# Tuning a nanobody against a Mor family transcription activator

The target is a Mor transcription activator family protein from Alistipes.

Target sequence: MTARRKELLRFLLSETEGLGRVAAFERLFELGAVDACACGRAAIRAEVERLVRRGTGRCEAMEAAAIRFGCSYSKVRNIIYYKPKN

Starting nanobody, numbered sequentially along the chain: QVQLVESGGGLVQAGDSLRLSCAASGLTGPIDNMGWFRQAPGREREFVASINSDGLGLYGTDSVKGRFAISRDNAKNTMYLQMNSLKPEDTAVYYCAALVRISSDYSRLYWGQGTQVTVSS

In silico complex, binder last:
Amino acid sequence: MTARRKELLRFLLSETEGLGRVAAFERLFELGAVDACACGRAAIRAEVERLVRRGTGRCEAMEAAAIRFGCSYSKVRNIIYYKPKN
Amino acid sequence: QVQLVESGGGLVQAGDSLRLSCAASGLTGPIDNMGWFRQAPGREREFVASINSDGLGLYGTDSVKGRFAISRDNAKNTMYLQMNSLKPEDTAVYYCAALVRISSDYSRLYWGQGTQVTVSS
């Protein structure tokens, strides 16, 4: 662990000290320490993969994720099939 | 069999309000999430709003969030979409969808047949 990362971890632990788990994550979102867009994309990928592993057709899994996370089917499809450009 | 029936669509003037309902019947388990999609002619189906079992709503765009309100009555297995300050661009067929729990980690997706909303200028 680099010295810079160690100082950043100390900061995050300080900002969430004494908070319950939900409140701690809410604080981290408020600080911008968790990227909400990246988190949302990761959650959508995970949900689609979970459903496909359970035997759901990929199109239906993407529609279900769209309902659960509140976004368009096109956005879900782009997240699943397209990688971000440099 | 699980059926979703939309109601409340119609023809209105810009600035008017409508309330859409989606009643679920034949349920095999509790409903995890319900939501509304819409499709205008020649366009892709678009997410409008959804609501989870705790009553937390999610909205597709900031414009919809400020004008539309989603709610659900778990006792009646019915979801509502209150649409205020309607605009011609809201014209579409509105589809109800629901994720109905089949097992502890799987919910099946069901769709209604759609209800037409037409907003004239």

None of these binders has been made or tested, so every structure and binding effect here is a computed prediction.

## 1. What does L109V do in CDR3?

Prediction: the modelled interaction gets stronger. Leucine rests against the target's E60 and E63. Valine keeps that packing, adds A64 and I67, and hydrogen bonds to E60 through its backbone. The shorter side chain probably lets the loop settle closer to this helix. The binder's A97 also meets I67 and its W111 bonds to E63, although its S50 stops packing against I67. This mutant becomes the running best.

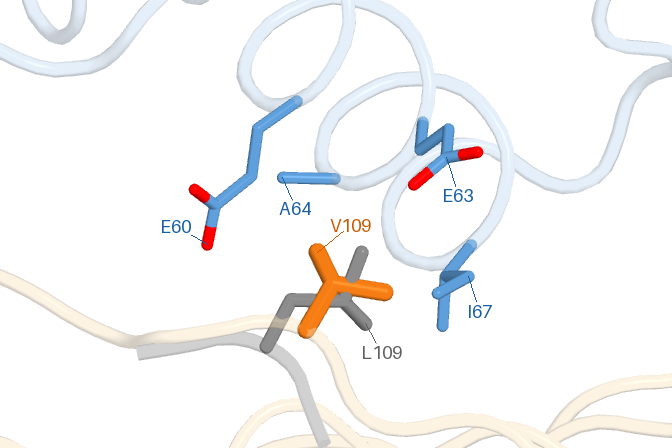
L109V beside target E60, E63, A64 and I67, with the old side chain gray, the new one orange and the target's residues blue. Dashes in these pictures mark polar contacts in a single prediction; only those that persist from model to model count as bonds in the text.

## 2. How does D105Q in CDR3 fare?

Prediction: it ranks about level with the running best and is not kept. Aspartate forms a salt bridge with the target's R54. Glutamine replaces it with a hydrogen bond and packing, which seem to compensate, while the backbone bond to target R50 survives.

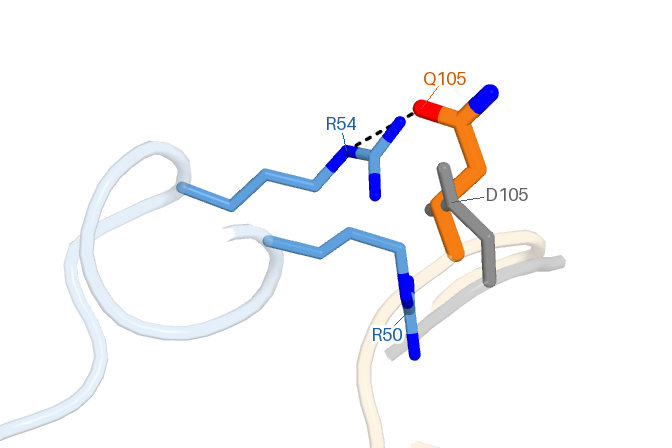
D105Q with target R50 and R54.

## 3. What happens with N33Q in CDR1?

Prediction: the mutation is harmless, but the running best stays. Asparagine only grazes the target's I67 and R68, whereas the longer glutamine lies against both, and the binder's D32 gains a salt bridge to R68. The binder's S50 loses its bond to the I67 backbone, which may cancel those gains.

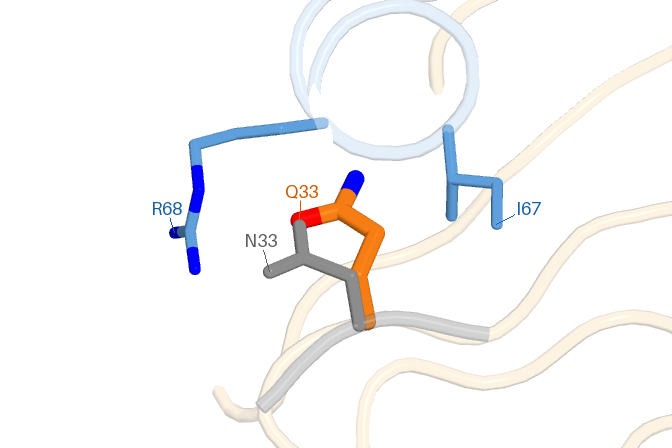
N33Q with target I67 and R68.

## 4. What about N33Q, S50D and Y106N, one in each CDR?

Prediction: the mutant ranks far lower and is dropped. It has no reliable pose, so only the old contacts are known. The binder's S50 bonds to the target's I67 backbone, and its Y106 covers L51 and R54 while bonding to T56. N33Q alone is harmless, so suspicion falls on the new charge at 50, the lost ring at 106, or the combination.

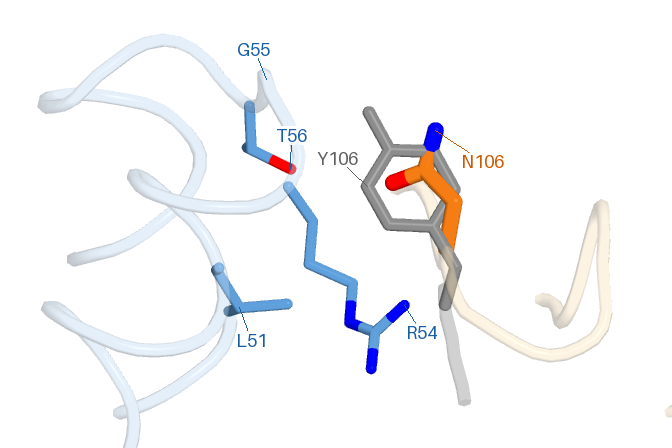
Y106N laid onto the earlier design's pose, with target L51, R54, G55 and T56.

## 5. What is the effect of D105T?

Prediction: the modelled interaction is essentially unchanged, and aspartate stays. Threonine trades the salt bridge for packing against the target's R54 and retains the backbone bond to R50. Together with glutamine, this suggests that the negative charge is optional.

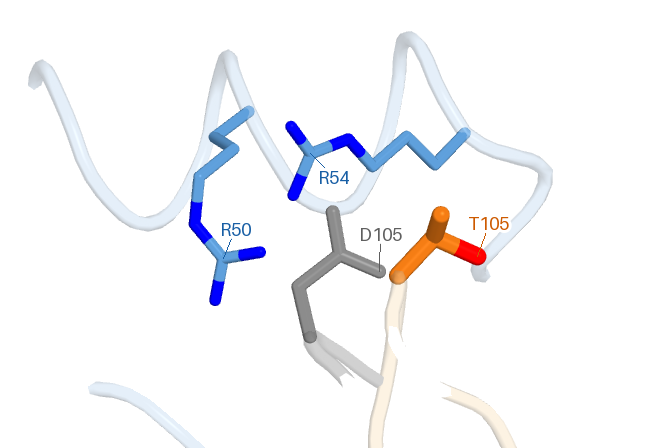
D105T with target R50 and R54.

## 6. How does R108H in CDR3 compare?

Prediction: it ranks about the same, so arginine remains. Arginine merely brushes the target's E60, while histidine hydrogen bonds to it, as does the binder's Y106. The binder's S50 loses its bond to I67, so this may be another even trade.

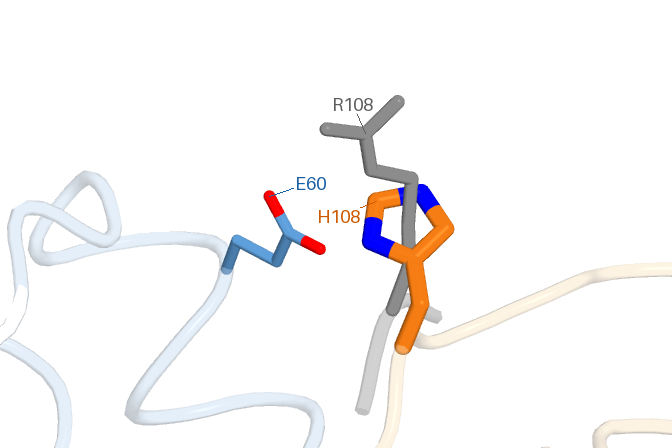
R108H with target E60.

## 7. What does V109Y do?

Prediction: it is very harmful and is discarded. Valine fits against the target's E60, E63, A64 and I67, but with tyrosine no dependable pose emerges. A site that favors valine over leucine probably has no room for an aromatic ring.

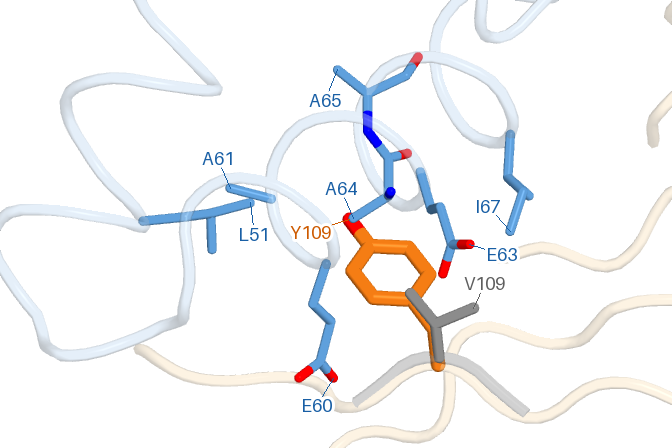
V109Y laid onto the earlier design's pose, with target L51, E60, A61, E63, A64, A65 and I67.

## 8. How do S50W, D105E and V109L work together?

Prediction: the modelled interaction gets much weaker, and none is kept. The complex has no trustworthy arrangement. Returning to leucine undoes the earlier gain, glutamate lengthens the acid facing the target's R54, and tryptophan puts bulk where serine meets the I67 backbone. Crowding there is plausible, but the effects cannot be separated.

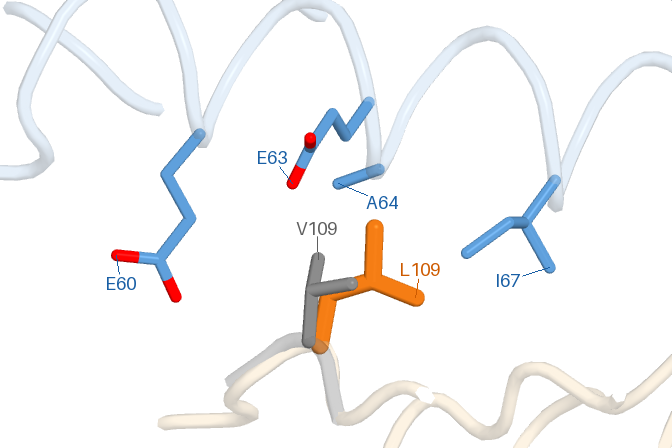
V109L laid onto the earlier design's pose, with target E60, E63, A64 and I67.

## 9. What comes of S50A, D105W and V109I?

Prediction: this mutant falls far below the running best and is set aside. The nanobody shifts on the target. Alanine cannot make serine's bond to I67, tryptophan leaves R50 and R54 for V22, and isoleucine holds A64 and I67 but loses E60 and E63. New contacts, including a salt bridge from binder R45 to target E63, apparently fail to compensate.

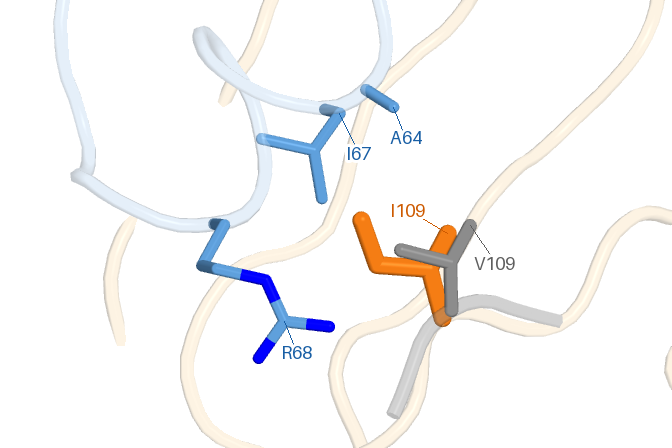
V109I with target A64, I67 and R68, the old binder laid onto the new pose.

## 10. What does N33G change?

Prediction: the design ranks lower, so asparagine stays. Glycine loses the light touch on the target's R68 and only skims I67. The binder's D32 and R108 gain salt bridges to R68 and E60, so the contacts do not readily explain the drop. Extra flexibility in CDR1 may contribute.

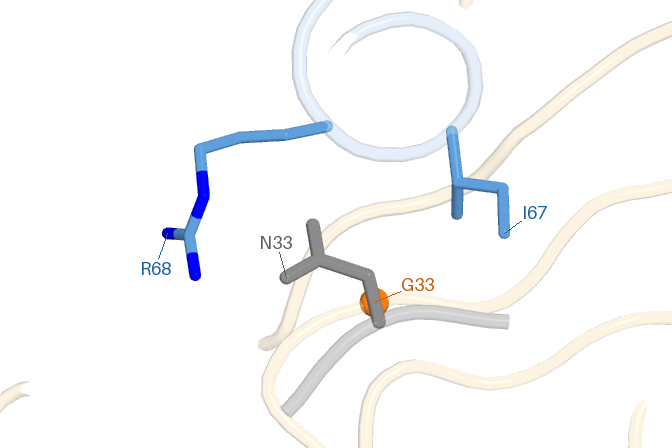
N33G with target I67 and R68.

## 11. What happens when L58F in CDR2 joins L99I and D105W in CDR3?

Prediction: the combination is harmful and is not carried forward. L58 lies against the target's F69 and G70, whereas phenylalanine just brushes R68. Isoleucine at 99 keeps A64 and I67 but loses R68. Tryptophan gives up the bonds to R50 and R54. All three lose contacts, so none can be singled out.

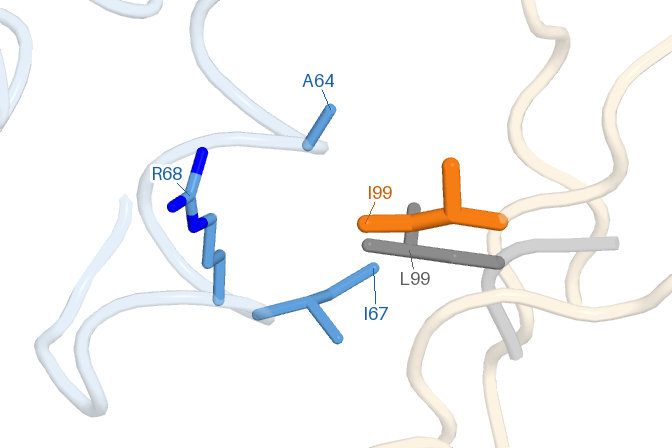
L99I with target A64, I67 and R68.

## 12. And L58D, L99V and D105T?

Prediction: the modelled interaction weakens sharply, leaving the running best in place. No credible pose is found. D105T is harmless alone, so likelier causes are the charge placed beside the target's hydrophobic F69 and the shorter side chain facing A64 and I67.

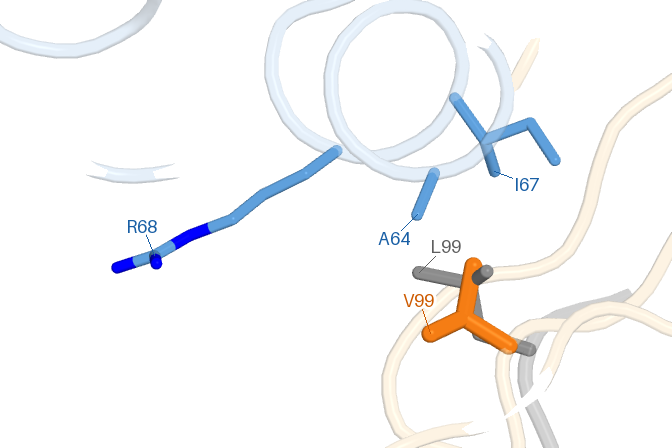
L99V with target A64, I67 and R68.

## 13. How do S50I, D105N and V109F fare?

Prediction: they rank much lower and are dropped. Again the pose is unresolved. Isoleucine removes the hydroxyl that bonds to the target's I67, and asparagine removes the charge facing R54. Phenylalanine may crowd the helix, as tyrosine seems to, though this mutant does not isolate it.

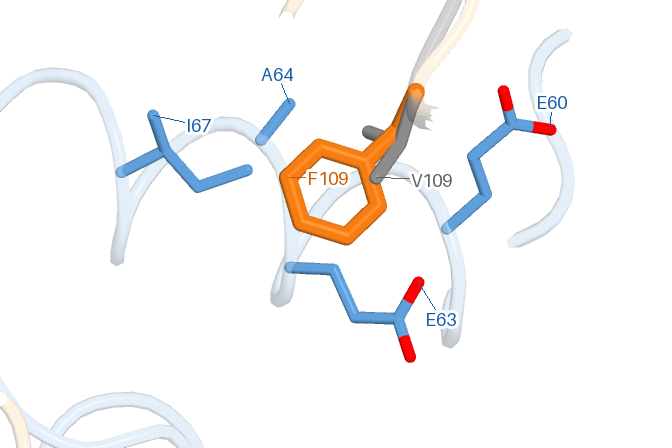
V109F laid onto the earlier design's pose, with target E60, E63, A64 and I67.

## 14. What does L99I do alone?

Prediction: it is helpful and gives a new running best. Isoleucine keeps the target's A64 and I67 and releases R68. The gains lie elsewhere: binder S50 packs against I67, S107 bonds to T56 through its backbone, and R108 leans on E60. Branching nearer the backbone may shape CDR3 more favorably. The loss in mutant 11 therefore probably involves L58F or D105W.

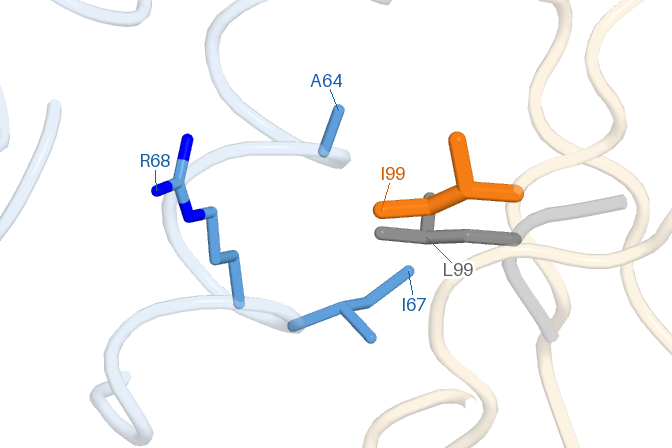
L99I with target A64, I67 and R68.

## 15. What do G29H and N33Y in CDR1 do with S50N in CDR2?

Prediction: the modelled interaction strengthens, and all three enter the running best. Tyrosine adds a hydrogen bond to the existing packing against the target's R68. Asparagine at 50 bonds to the backbone of both I67 and R68, where serine bonds only to I67. Its amide plausibly suits the exposed backbone near the helix's end. Position 29 has no lasting target contact before or after, and in CDR3, S104 and D105 gain contacts with target R50. The credit belongs to the set.

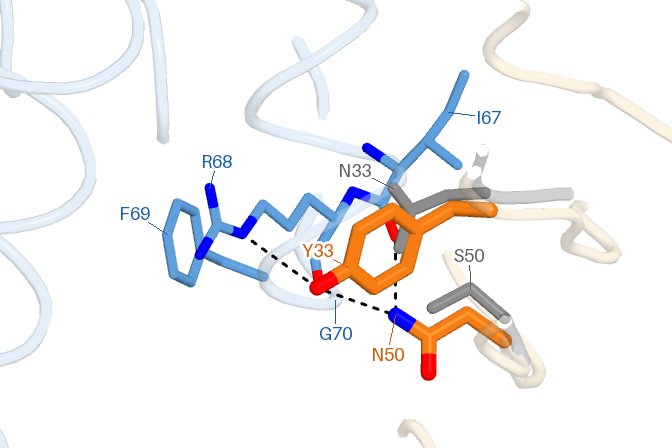
S50N and N33Y with target I67, R68, F69 and G70.

## 16. What follows from Y33S, N50F and R108G?

Prediction: the mutant ranks far lower and is rejected. It yields no convincing pose. Serine removes the ring against the target's R68, phenylalanine cannot make asparagine's bonds to the I67 and R68 backbone, and glycine removes the salt bridge R108 now makes with E60. Any of these could contribute.

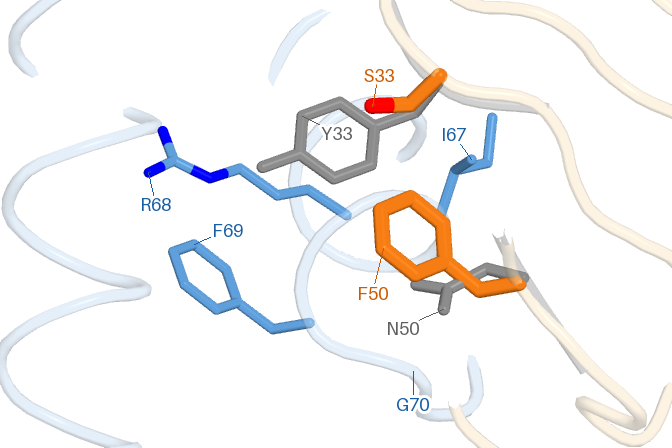
N50F and Y33S laid onto the earlier design's pose, with target I67, R68, F69 and G70.

## 17. How does G35K in CDR1 turn out?

Prediction: it is severely harmful, so glycine stays. Glycine sits just within reach of the target's I67, and with lysine the model finds no firm placement. A long, charged side chain probably cannot fit beside this hydrophobic residue.

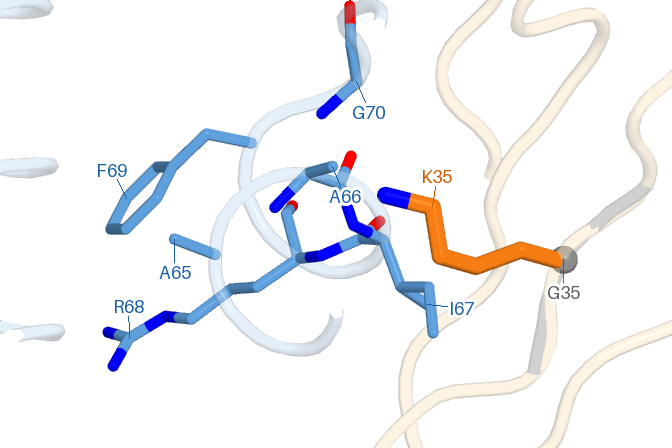
G35K laid onto the earlier design's pose, with target A65, A66, I67, R68, F69 and G70.

## 18. What difference does Y33H make?

Prediction: the ranking barely moves, and tyrosine is retained. Histidine still lies against the target's R68 but loses the hydrogen bond, suggesting that this bond is dispensable.

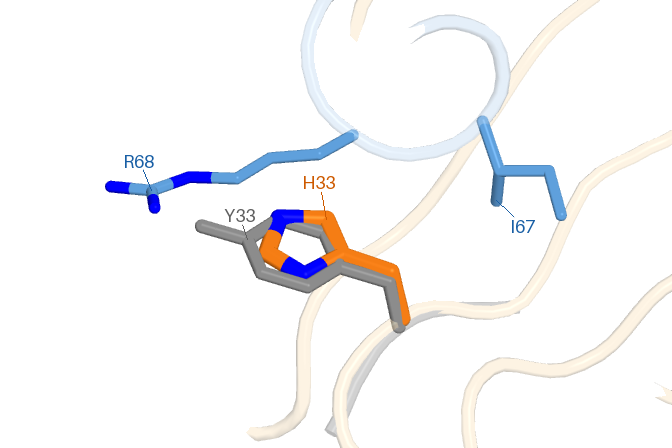
Y33H with target I67 and R68.

## What does this target want from a binder?

The best design is mutant 15, carrying G29H, N33Y, S50N, L99I and L109V. It ranks far higher than the start, and its predicted interface is moderately confident.

Final sequence: QVQLVESGGGLVQAGDSLRLSCAASGLTHPIDYMGWFRQAPGREREFVANINSDGLGLYGTDSVKGRFAISRDNAKNTMYLQMNSLKPEDTAVYYCAAIVRISSDYSRVYWGQGTQVTVSS

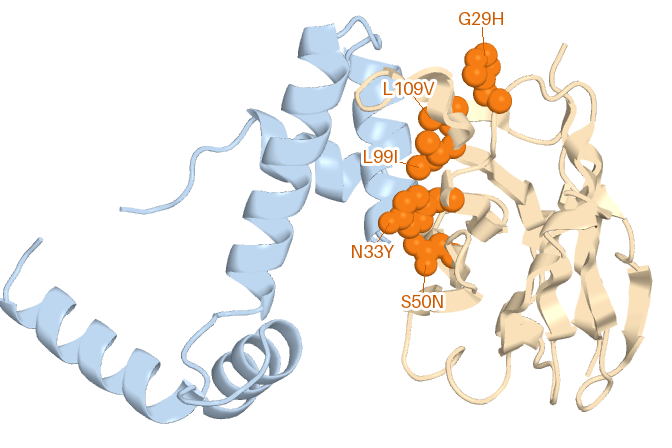
The whole final complex, with the target pale blue, the binder pale orange and the side chains that differ from the start as orange spheres.

The predictions favor compact hydrophobic side chains against the target's A64 and I67. Valine at binder position 109 and isoleucine at 99 each help alone, with F37 and A97 also surrounding I67. Next door, they favor a ring at 33 against target R68 and a small hydrogen bond donor at 50, though the gain from these is seen only in a combined mutant. Binder F47 and L58 cover the target's F69 to C71, and E44 bonds to S74.

The polar contacts look more forgiving. Binder D105 pairs with target R50 and R54, and R108 with E60, yet glutamine or threonine at 105 and histidine at 108 are predicted to be harmless on an earlier design.

The clearest things to avoid are tyrosine at 109, lysine at 35 and glycine at 33. Bulky or acidic residues at 50, replacements for L58 and tryptophan at 105 also look risky, although they appear only alongside other mutations.